# Mutating a nanobody against THEM4

The target is the acyl-coenzyme A thioesterase THEM4 from Gammaproteobacteria.

Target sequence: MAAATSPYDPGSQEATYWQARQRLASATRALNEKLVSTDIDPELAAALTEKIEGLAAELSQAQQVTGLVDMAKRGQRGTIDDVMGELVSVGGRSHPCSPELLWQEEPNRIIGTVTFGQAFEGPPGHVHGGWVAGVLDHLMGMTHVRTGHPGMTGGLSVRYLKPTPLNQRIEVSAQATELDDKRTEVKAEMRFGETTTATAEAIFVRVDREKFGFETP

Starting nanobody, numbered sequentially along the chain: QVQLVESGGGSVQAGGSLRLSCAASGSTLIFYIFGWFRQAPGKEREGVAALVAKSGETYYANSVKGRFTVSLDNAKNTVYLQMNSLKPEDTALYYCAAKRIGWFMFGPPEDYRYWGQGTQVTVSA

Every structure and outcome here comes from a computer prediction, not a lab measurement.

## Trial 1: I101L

The binder's I101, in CDR3, rests against target V145, R146 and G148, and its backbone hydrogen-bonds to R146. I101L likely favors complex formation, and the mutant becomes the parent.

Leucine keeps all but the V145 contact, while binder K54, S55 and W103 gain hydrogen bonds. Moving the side chain's branch away from the backbone may help the loops settle.

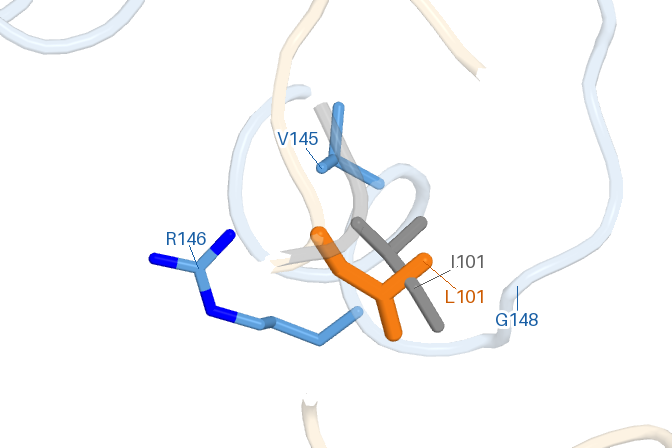
I101L beside target V145, R146 and G148, with the old side chain gray, the new one orange and target residues blue. The close-ups each come from a single predicted structure, whose polar contacts are dashed; some don't hold up in repeat predictions, and the text doesn't count them.

## Trial 2: Y59W

In CDR2, Y59 lies against target E210, G213 and F214. Y59W is predicted to weaken binding, so the parent stays.

Tryptophan touches target P217 instead, and binder F37 and A50 both lose target F214. The larger ring probably displaces the target's C-terminal tail.

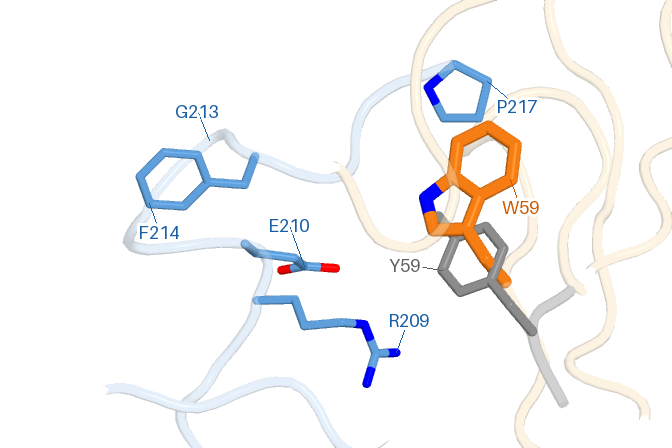
Y59W with target E210, G213, F214 and P217.

## Trial 3: M105F

M105 in CDR3 contacts the target loop at G148, H149 and P150. The computed outcome of M105F is a gain in binding, making I101L/M105F the parent.

Phenylalanine keeps those partners and adds target F212, while the backbones of binder T58 and F106 gain hydrogen bonds to target R209 and F212. A rigid ring may bridge the loop and tail better than flexible methionine.

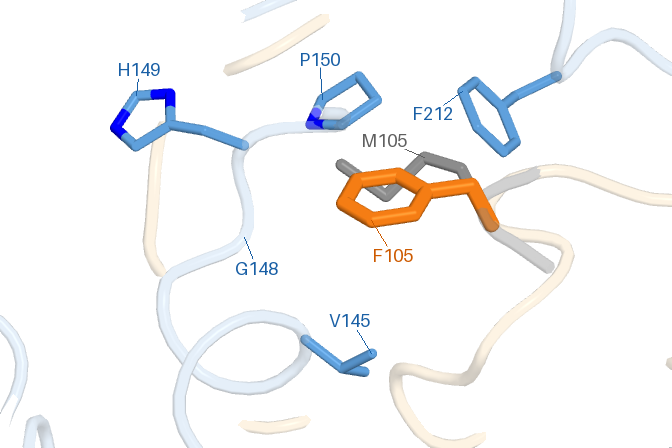
M105F with target G148, H149, P150 and F212.

## Trial 4: Y59W

In this parent, binder Y59 touches target R209, E210, G213 and F214 and hydrogen-bonds to E210. Y59W leaves the modelled hold on the target looser and is dropped.

The ring moves to target T216 and P217, and binder F37 and A50 again lose target F214. Fresh contacts with P217 apparently cannot make up for that.

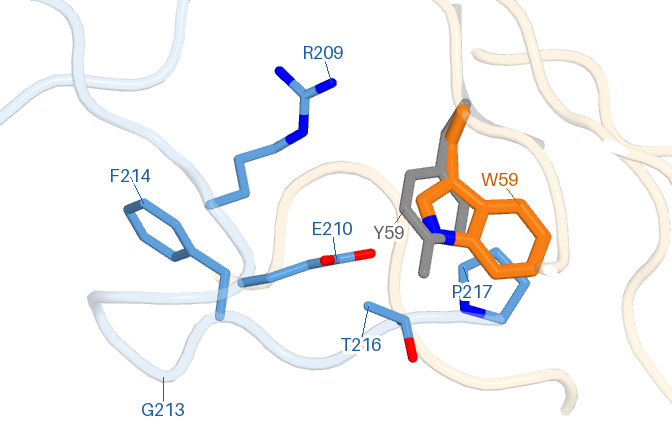
Y59W with target R209, E210, F214, T216 and P217.

## Trial 5: G102R

G102 in CDR3 only grazes target D81 and V145. With G102R, predicted affinity holds steady, and the parent keeps glycine.

Arginine forms salt bridges with target D81 and E105, but binder K99 loses its own bridge to D81. The new charge may largely trade one interaction for another.

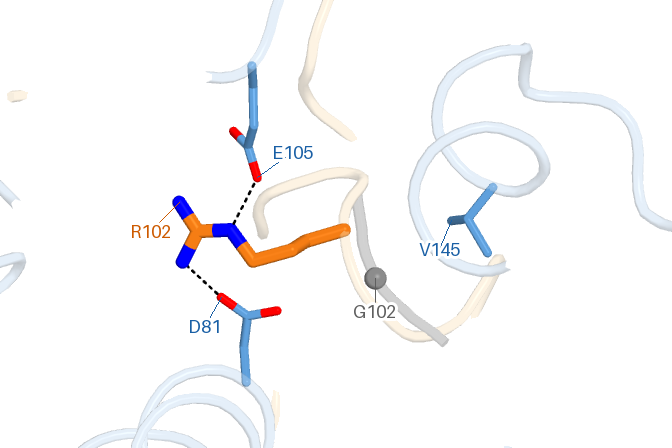
G102R with target D81, E105 and V145.

## Trial 6: P108R

P108 in CDR3 sits against target T216. From what the model says, P108R likely diminishes binding, so proline stays.

Arginine finds no steady partner, and binder F37 loses target F214. Proline's compact ring may both fit the tail and hold CDR3 in shape.

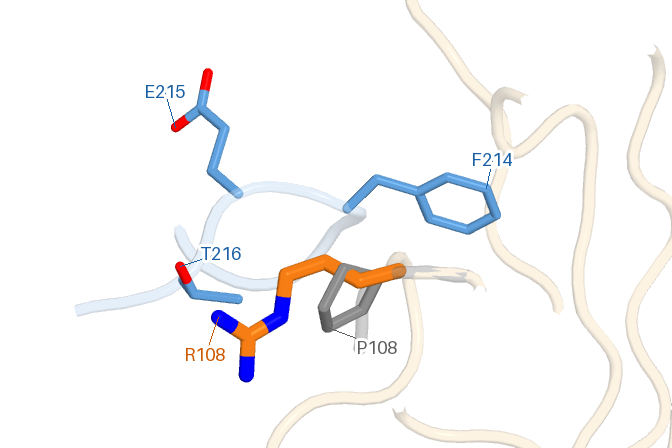
P108R with target F214, E215 and T216.

## Trial 7: D111T

D111 in CDR3 touches target I80 and lies near target D81, another negative charge. D111T likely disfavors complex formation and is not kept.

Threonine only brushes target T79 and I80, and the salt bridge from binder K99 to D81 disappears. Removing a possible repulsion seems worth less than the contacts aspartate supports.

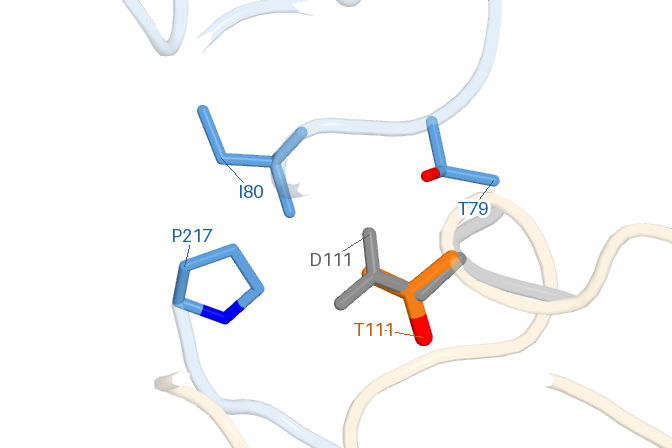
D111T with target T79, I80 and P217.

## Trial 8: G102H

Histidine now replaces binder G102, which makes only glancing contact with target D81 and V145. The expected effect of G102H is to weaken binding, so glycine remains.

Histidine touches and hydrogen-bonds to D81, while binder K99 loses its bridge there and binder L101 loses target G148. Unlike arginine, a mostly neutral histidine offers no replacement salt bridge, which may explain the difference.

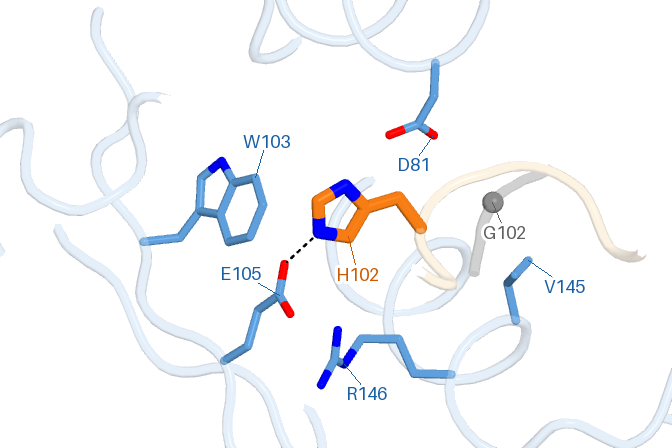
G102H with target D81, E105, V145 and R146.

## Trial 9: F105V

Binder F105 spans target G148, H149, P150 and F212. The predicted outcome of F105V is a large loss of binding, and the parent is unchanged.

Valine reaches only P150, and binder S55 loses its hold on G148. Together with M105F, this suggests that the site rewards reach and a broad surface, beyond being hydrophobic.

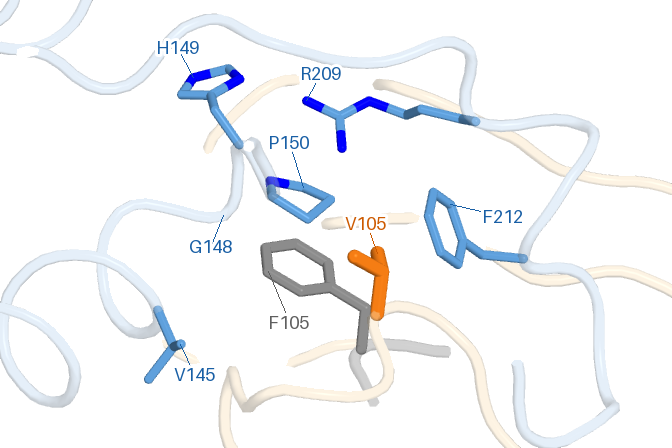
F105V with target G148, H149, P150 and F212.

## Trial 10: G107D

G107 in CDR3 shares a backbone-to-backbone hydrogen bond with target G213. G107D leaves the computed grip far looser than the parent's and is discarded.

That bond vanishes, aspartate scarcely meets target F214, and binder S55 and T58 lose contacts too. The two backbones probably need to approach more closely than this side chain allows.

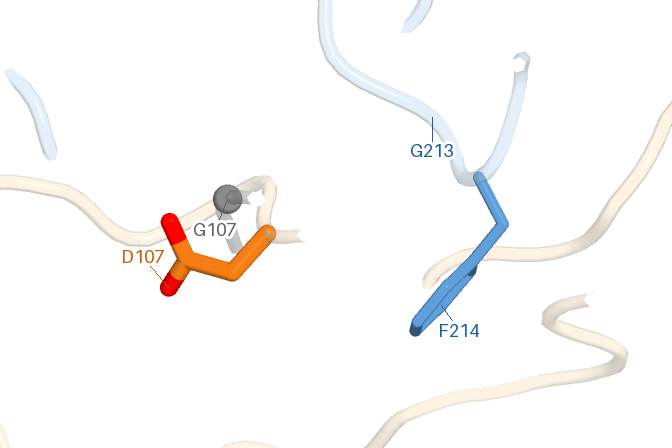
G107D with target G213 and F214.

## Trial 11: L101V

Binder L101 leans on target R146 and G148. With L101V, predicted affinity falls, so leucine is retained.

Valine touches target V145 and G148 and makes a backbone hydrogen bond to R146, but binder K54, E57 and K99 each lose an interaction. Valine and isoleucine both branch next to the backbone and both trail leucine, so that shape may suit this spot less well.

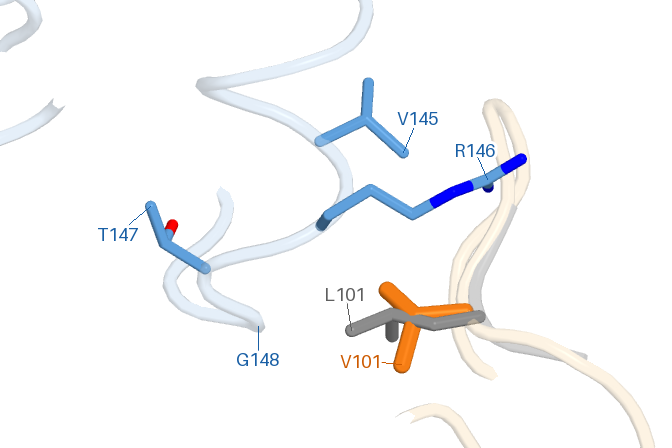
L101V with target V145, R146, T147 and G148.

## Trial 12: V52Y

V52 in CDR2 lightly touches target G148. According to the model, V52Y likely diminishes binding, and valine stays.

Despite its size, tyrosine only skims target G148 and R209, while binder F31 and K54 lose interactions with target P107. The bulk may shift the binder without filling any useful space.

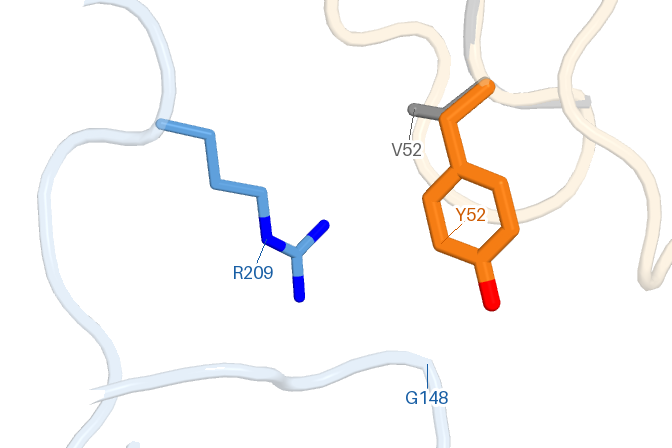
V52Y with target G148 and R209, the old binder laid onto the new pose.

## Trial 13: K54R

K54 in CDR2 touches target P107 and hydrogen-bonds to target N108 and the backbones of P107 and R146. K54R likely leaves complex formation unaffected and is not carried forward.

Arginine keeps those hydrogen bonds and rests on target T147 instead of P107. Either long, positive side chain seems able to do the job.

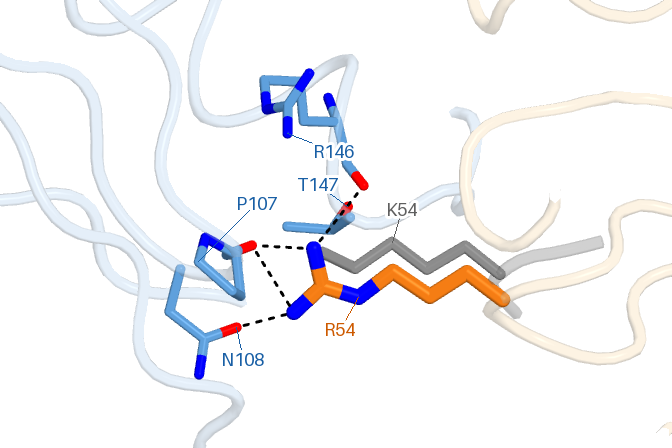
K54R with target P107, N108, R146 and T147.

## Trial 14: A50I

A50 in CDR2 meets the ring of target F214. A50I is expected to weaken binding, so the parent keeps alanine.

Isoleucine still touches F214, but binder F37 no longer does, and binder F31 and K54 lose interactions with target P107. Alanine probably leaves room for F214 to nestle against the framework.

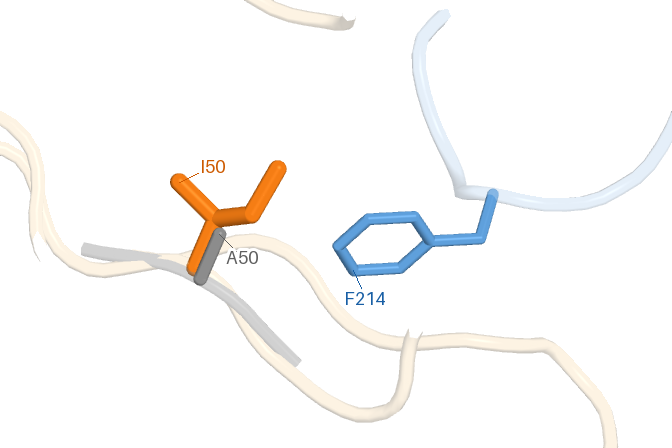
A50I with target F214.

## Trial 15: E57L

E57 in CDR2 touches and hydrogen-bonds to target H149 and forms a salt bridge with target R209. The modelled outcome of E57L is a gain in binding, and the mutation joins the parent.

Leucine gives up those polar bonds and lies against target P150 and R209. Nonpolar contact with the proline ring and arginine's carbon chain may be worth more than polar bonds that must compete with water.

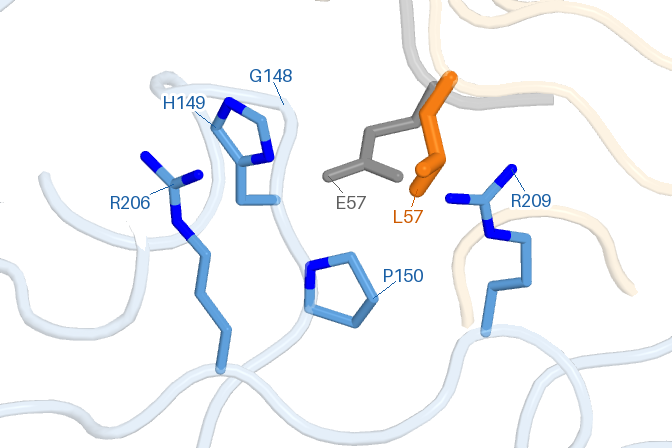
E57L with target H149, P150 and R209.

## Trial 16: F106Y

F106 in CDR3 contacts target F212 and G213. F106Y leaves the predicted hold looser than the parent's and is set aside.

Tyrosine keeps the same partners with no new hydrogen bond, while binder L57 shifts from target P150 to H149 and binder Y59 loses target E210. An unpaired hydroxyl could be the cost, though the contacts give no clear answer.

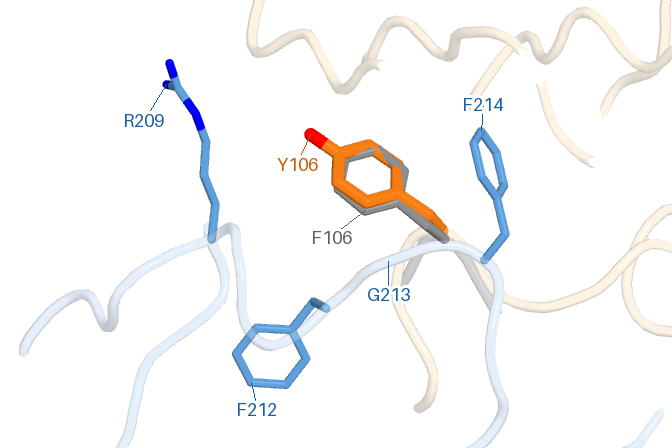
F106Y with target R209, F212, G213 and F214.

## Trial 17: Y59W

With L57 now nearby, binder Y59 still contacts target R209, E210, G213 and F214. Under Y59W, computed affinity falls, and tyrosine stays.

Tryptophan again ends up at target T216 and P217, and binder F37 and A50 lose target F214. Losing these F214 contacts in three different parents suggests a persistent mismatch in shape.

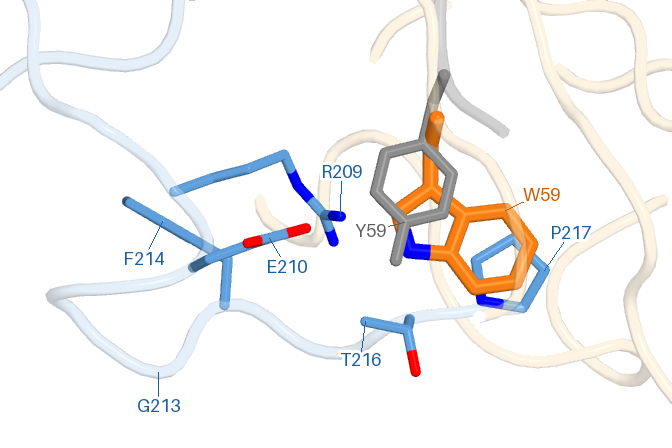
Y59W with target R209, E210, F214, T216 and P217.

## The final design: E57L/I101L/M105F

The best design carries E57L/I101L/M105F and is predicted to bind far better than the starting nanobody, with moderate confidence in the modelled interface.

Final sequence: QVQLVESGGGSVQAGGSLRLSCAASGSTLIFYIFGWFRQAPGKEREGVAALVAKSGLTYYANSVKGRFTVSLDNAKNTVYLQMNSLKPEDTALYYCAAKRLGWFFFGPPEDYRYWGQGTQVTVSA

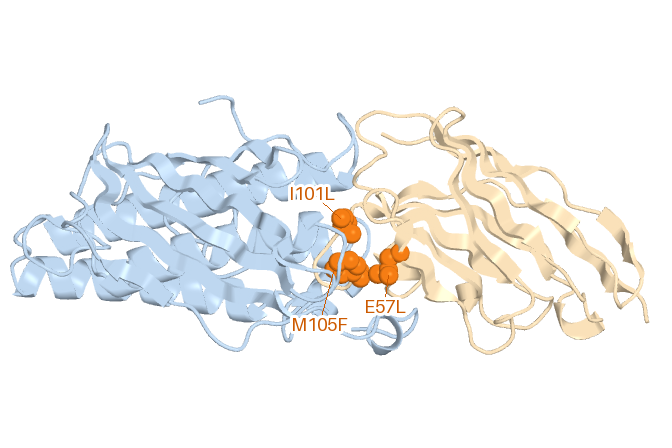
The whole final complex, with the target pale blue, the binder pale orange and the E57L/I101L/M105F side chains as orange spheres.

## What THEM4 wants from a binder

The predictions favor well-shaped nonpolar side chains around the target's G148–P150 loop. On the binder, that means leucine over glutamate at 57, leucine over isoleucine or valine at 101, and phenylalanine at 105, where it also reaches target F212.

Along the target's tail, they favor keeping binder A50 small, Y59 as tyrosine, F106 without a hydroxyl, P108 as proline and, especially, G107 as glycine for its backbone bond to target G213. At binder position 54, lysine and arginine serve about equally as hydrogen-bond donors. Binder W103, F104 and several salt bridges also contribute contacts in the model, though those residues were not varied.

The changes to avoid, on these predictions, are extra bulk at binder positions 50, 52 and 59, a short side chain at 105 and aspartate at 107. Charge matching alone is a poor guide near target D81: G102R brings no predicted gain, and D111T brings a predicted loss.